Designing a nanobody against a Bradyrhizobium DUF6894 protein

A glutamate in a loop of the DUF6894 domain-containing protein from Bradyrhizobium meets the starting nanobody through charge, hydrogen bonding and packing all at once. It belongs to a largely acidic site that also includes hydrophobic residues on strands and a stretch of helix. All structures and outcomes here are predictions, with no measured affinity behind them.

Target sequence: MTRYYFDLVDDDGLFLDEEGLELADFRAAQVEAAKSLADMARDATYESGSSSKRHMAIAVRDDAGPVMHVGFEFGDGGRQQ

Starting nanobody: QVQLVESGGGSVQAGGSLRLSCAASGSSISNYGMAWFRQAPGKGREGVAVIGDDAYYADAVKGRFTISQDNAKNTLYLQMNSLKPEDTAMYYCAAPRYKNMGLLGLRTTLVDYWGQGTQVTVSS

Structure prediction before any mutation:
């Protein structure tokens, strides 16, 4: 069991995880981060209005420091109509 | 903005059951992920259960607690069965930053809205 910390970065800023989550190993931490990010990305594609998130990332740390970073970004392609 | 008010706390003997309610106002809870947290005396606040499209639980309460919501009443519930003395805590209703975050919805730093809490005391 190892404690992993899951920091969130989105358009509003950085949200540090000061509590962490006890998980079996790095693979469990990788699965949790990827699954959570995928859910957030899916929900962001269905968000209506101008307040939709365009950037989200999860940075995973253990007591020794950073171990993983996963994220997504929506670009609008820069098109003008 | 959403406002959250908990109720249903009280004293119960070990092995008993309680159901907590959280009345929401100002916004529909169907737009949010919803969660329960708890804080025992002298300890930090910890996540108990979170619900978005699916429900997730802390290991300590799996199989004993059930999170649910009634969108028509704009109310979140926590059914607590097989209560133990270590479940004694102030219980807080909460809305995490994202509707679907899995276990990450149980992190206090990712909570946008908190209720004021309701006390649960479990005697042996």
């Amino acid at each position: 069991m190892t404690r992993y910390y899951f920091d969130l970065v989105d358009d509003d800023g950085l949200f540090l995880d000061e509590e962490g989550l006890e998980l079996a190993d790095f693979r469990a931490a990788q699965v949790e981060a990827a699954k959570s990010l995928a859910d957030m990305a899916r929900d962001a594609t269905y968000e209506s209005g101008s307040s939709s998130k365009r950037h989200m990332a999860i940075a995973v740390r253990d007591d020794a420091g950073p171990v993983m970073h996963v994220g997504f970004e929506f670009g609008d392609g820069g098109r003008q109509q | 903005q959403v406002q959250l008010v908990e109720s249903g706390g009280g004293s119960v003997q070990a092995g008993g059951s309680l159901r907590l309610s959280c009345a929401a106002s100002g916004s529909s809870i169907s737009n949010y992920g919803m969660a329960w947290f708890r804080q025992a005396p002298g300890k930090g606040r910890e996540g108990v259960a979170v619900i978005g499209d699916d429900a997730y639980y802390a290991d300590a309460v799996k199989g004993r607690f059930t999170i649910s919501q009634d969108n028509a009443k704009n109310t979140l519930y926590l059914q607590m069965n097989s209560l133990k003395p270590e479940d004694t805590a102030m219980y807080y209703c909460a809305a995490p930053r994202y509707k679907n975050m899995g276990l990450l919805g149980l992190r206090t730093t990712l909570v946008d809205y908190w209720g004021q809490g309701t006390q649960v005391t479990v005697s042996s």

Numbering runs sequentially along each chain and follows no antibody scheme. The binder's positions 53 and 56 lie in CDR2, and 96 to 110 lie in CDR3.

The first mutant combines Y to L at position 56 with Y to F at position 98, and it ranks lower than the start. The binder's Y56 only grazes target K35, whereas Y98 lies against target L8, M40, K53 and M56 and hydrogen-bonds to D10. The mutant cannot be placed reliably, so the missing hydroxyl at 98 is only a suspect.

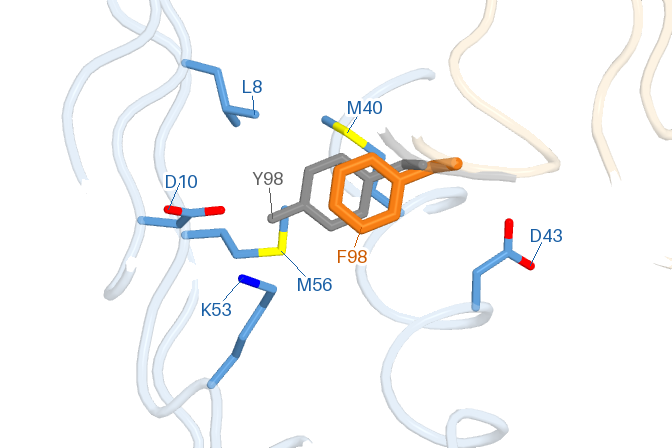
Y to F at position 98, with the old side chain gray, the new one orange, and target residues including L8, D10 and M40 blue. Dashes in these pictures mark polar contacts in a single prediction; a bond that most other predictions lack is treated as absent in the text.

R to Q at position 107 scores level with the start. The arginine's salt bridge to target E19 gives way to a hydrogen bond with the backbone of target F6, and binder N100 and L104 pick up contacts. The salt bridge seems replaceable, but the mutation is not kept.

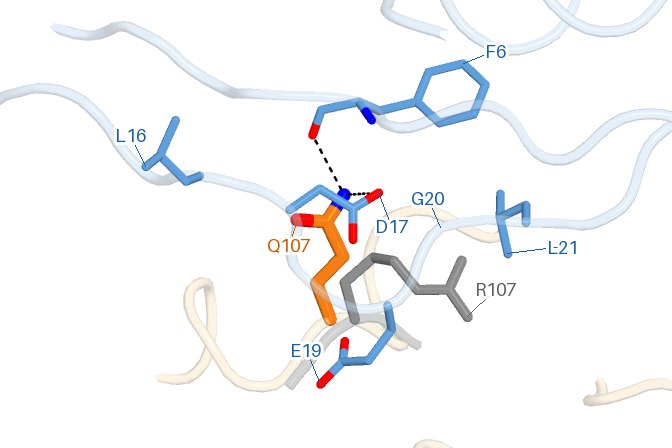
R to Q at position 107, near target F6, D17 and E19.

Pairing Y to V at position 98 with R to K at position 107 ranks worse, and no dependable complex emerges. Lysine retains the charge that faced target E19, while valine lacks tyrosine's ring and hydroxyl, making position 98 the likelier cause.

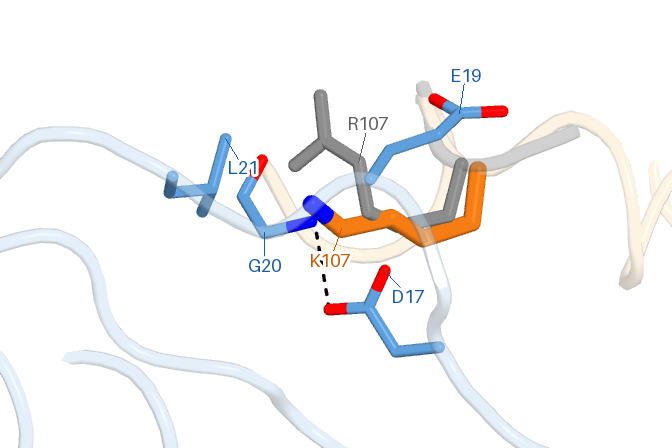
R to K at position 107, near target D17, E19 and L21.

L to R at position 106 scores below the start. The leucine hardly reaches target E19, and the mutant has no trustworthy placement, so contacts do not explain the drop. Adding positive charge near an acid is evidently not enough.

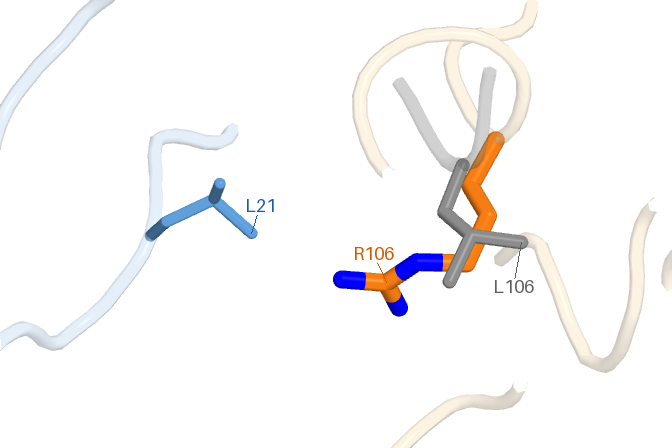
L to R at position 106, beside target L21.

With D to H at position 53 and L to Y at position 110, the ranking stays about the same. The binder's salt bridge from position 53 to target R42 becomes a hydrogen bond. Y110 still covers target L8 and F15 and adds hydrogen bonds to the backbone of F6 and L8. A loss and a gain may cancel, and neither mutation is retained.

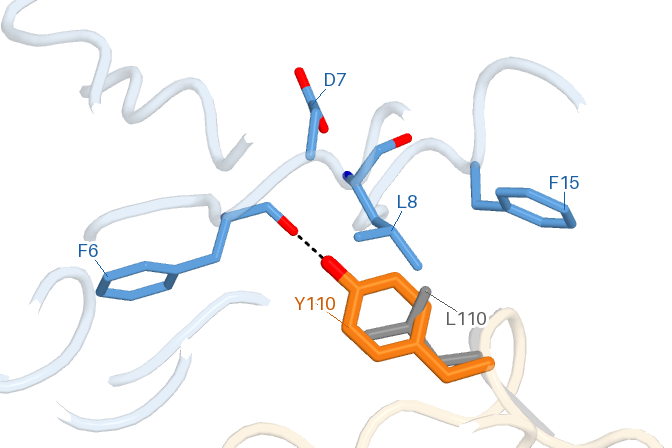
L to Y at position 110, with target F6, L8 and F15.

Y to F at position 56 plus T to I at position 108 ranks alongside the start, which remains the best design so far. Neither new residue holds a steady contact, so the light touch on target K35 and the hydrogen bonds from T108 to target E19 appear dispensable here.

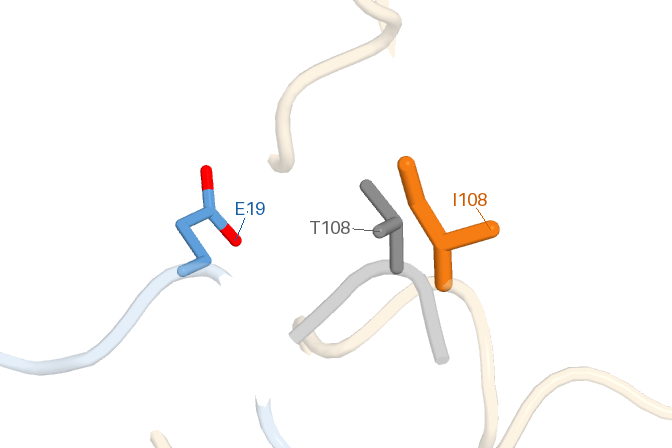
T to I at position 108, beside target E19.

M to G at position 101 ranks lower. The methionine rests on target M40 while its backbone hydrogen-bonds to target S36. Glycine removes the side chain and may loosen the loop, although the modelled complex is too uncertain to confirm this.

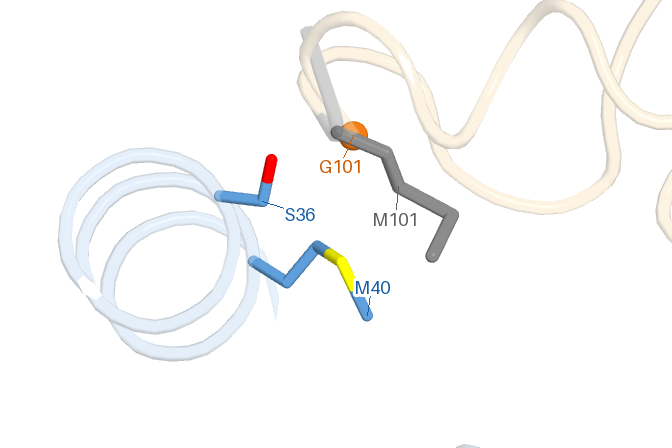
M to G at position 101, with target S36 and M40.

Combining R to K at position 97 with R to I at position 107 scores above the start and gives the best design so far. K97 preserves the salt bridges to target D10 and D12 and adds packing against L8. I107 gives up the salt bridge to target E19 and settles against F6 and L21, while binder L103 loses some contacts. Covering that hydrophobic pair plausibly helps, but the mutations are not tested separately.

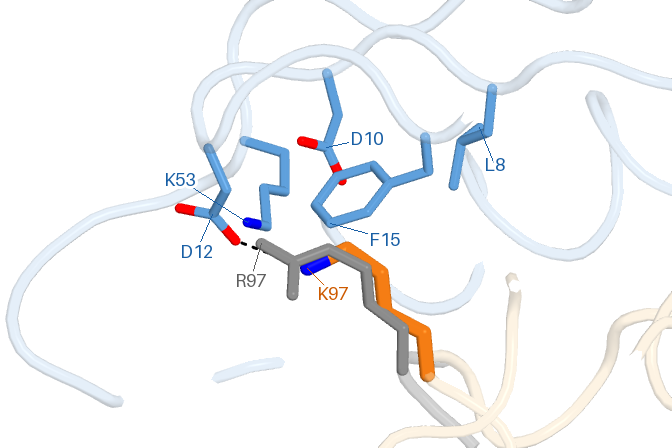
R to K at position 97, among target L8, D10, D12 and F15.

I to V at position 107, together with T to Y at position 109, ranks worse than that design. The shorter valine retains target L21 but loses F6 and D17. Y109 spreads over target F15, L16 and D17, exchanging a hydrogen bond to the L16 backbone for one to the F6 backbone. Either mutation could be responsible, and new contacts clearly do not guarantee a gain.

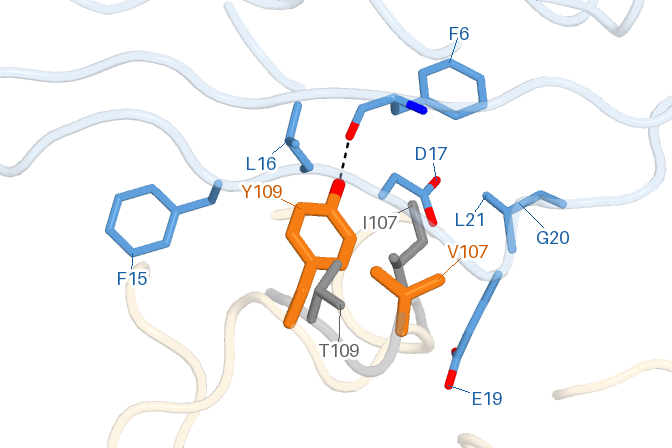
T to Y at position 109 and I to V at position 107, with target F6, F15, L16 and L21.

T to N at position 109 ranks higher and joins K97 and I107 in the best design so far. Asparagine hydrogen-bonds to the backbone of target L16, just as threonine does. Elsewhere, L103 regains a backbone hydrogen bond to target E32, and Y98 slips away from target K53 and M56. The loop may sit differently, but the contacts offer no clear explanation.

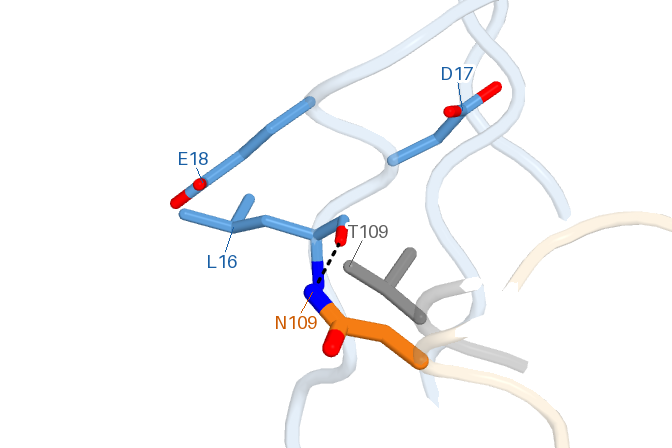
T to N at position 109, beside target L16, D17 and E18.

A mutant with K to R at position 97 and L to R at position 103 ranks better, and both mutations carry forward. In the preceding model, K97 only lies against target L8 and F15, whereas the restored arginine also forms salt bridges with D10 and D12. R103 keeps leucine's packing and backbone hydrogen bond with target E32, and Y98 recovers target K53 and M56. Extra positive charge may suit this acidic surface, though R103 shows no salt bridge.

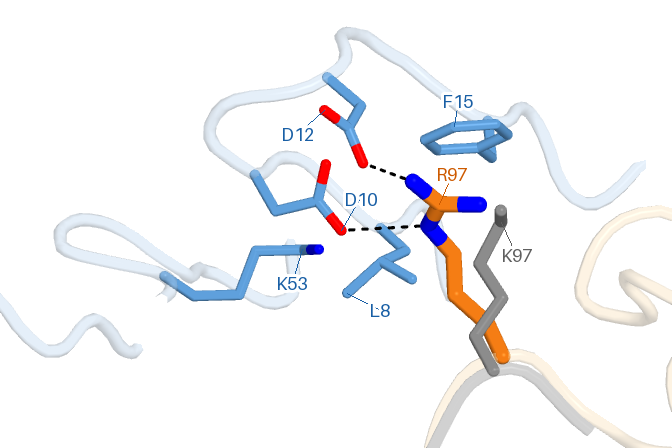
K to R at position 97, among target L8, D10, D12 and F15.

P to L at position 96 with L to I at position 104 scores far below the best design so far. Neither residue at 96 makes a steady target contact, but proline may hold CDR3 in shape. At 104, isoleucine keeps target F6 and E32 but no longer reaches I58. Binder L110 also loses target F15, so altered loop shape and poorer fit are both candidates.

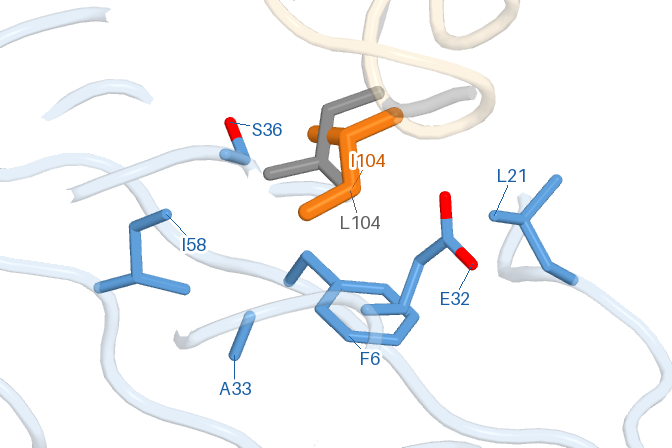
L to I at position 104, with target F6, E32 and I58.

Making R to K at position 97 and I to Q at position 107 ranks far lower. K97 keeps the salt bridges, while Q107 replaces packing against target F6 and L21 with hydrogen bonds to D17 and the F6 backbone. Y98 also loses target L8. Since lysine appears in earlier improvements, the lost isoleucine is the stronger suspect.

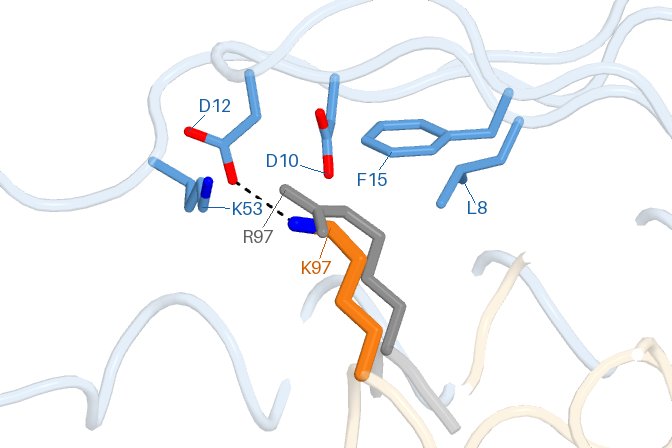
R to K at position 97, near target D10, D12 and K53.

R to Y at position 103 alongside N to K at position 109 ranks worse. Y103 still touches target E32 but loses the backbone hydrogen bond. K109 gains a salt bridge to target E18 and gives up the bond to the L16 backbone. With Y98 and L110 also shedding some packing, the new charge pair apparently cannot compensate.

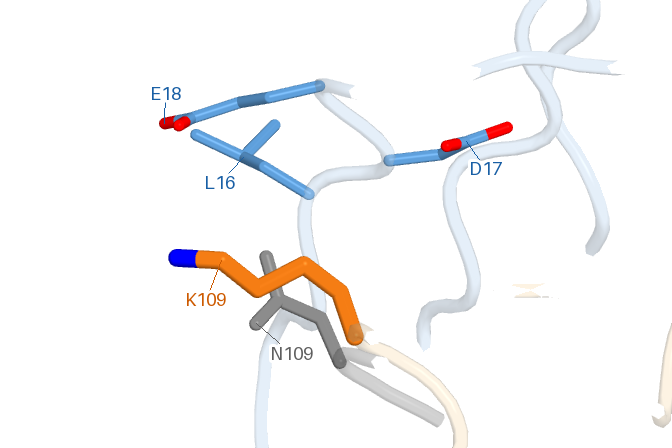
N to K at position 109, beside target L16, D17 and E18.

T to S at position 108 leaves the ranking essentially unchanged, so threonine stays. Serine makes the same hydrogen bonds to target E19, suggesting that the methyl group contributes little.

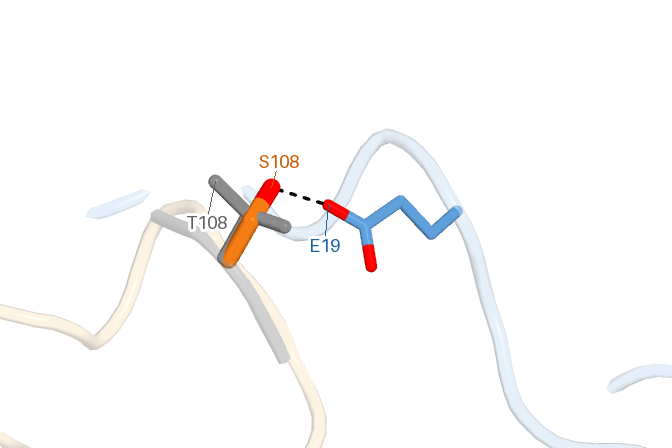
T to S at position 108, beside target E19.

Together, Y to F at position 98 and N to D at position 100 score far below the best design so far. Phenylalanine preserves the ring's packing but cannot hydrogen-bond to target D10. Aspartate replaces a hydrogen bond to target D43 with a negative charge close to that same acid. The lost bonds and the repulsion could each contribute.

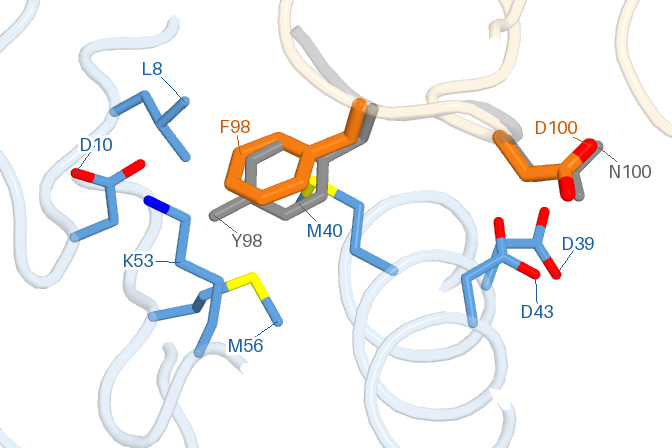
Y to F at position 98 and N to D at position 100, with target D10, M40 and D43.

T to N at position 108 with N to Q at position 109 ranks lower. N108 loses the hydrogen bonds to target E19, and the longer Q109 bonds to the backbone of target E18 instead of L16. Because isoleucine at 108 is tolerated in an earlier mutant without those bonds, the shift at 109 seems the likelier cause.

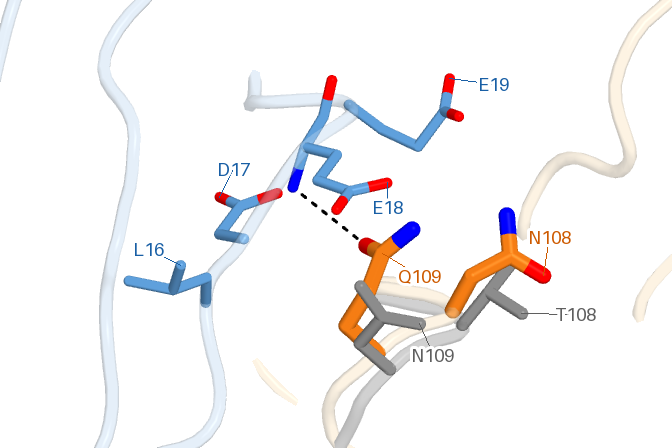
N to Q at position 109 and T to N at position 108, with target L16, E18 and E19.

The best design overall carries L to R at position 103, R to I at position 107 and T to N at position 109. It ranks far higher than the start, and its interface is predicted with confidence.

Final nanobody: QVQLVESGGGSVQAGGSLRLSCAASGSSISNYGMAWFRQAPGKGREGVAVIGDDAYYADAVKGRFTISQDNAKNTLYLQMNSLKPEDTAMYYCAAPRYKNMGRLGLITNLVDYWGQGTQVTVSS

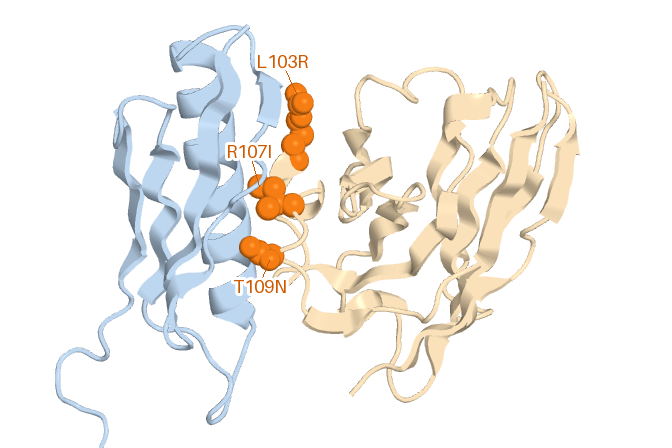
The whole final complex, with the target pale blue, the binder pale orange and side chains that differ from the start as orange spheres.

The predictions favor a CDR3 that covers the target's hydrophobic residues while complementing the acids around them. That means I107 against target F6 and L21, L104 reaching target I58, M101 on target M40, and L110 over target L8 and F15. On the polar side, they favor R97 by target D10 and D12, the ring and hydroxyl of Y98, neutral N100 by target D43, R103 by target E32 and N109 at the target's L16 backbone. Position 108 is more forgiving.

Single mutations argue against glycine at 101 and arginine at 106. Paired mutations, less conclusively, argue against replacing P96, Y98 or L104, placing an acid at 100, exchanging I107 for a smaller or polar residue, and putting a side chain longer than asparagine at 109.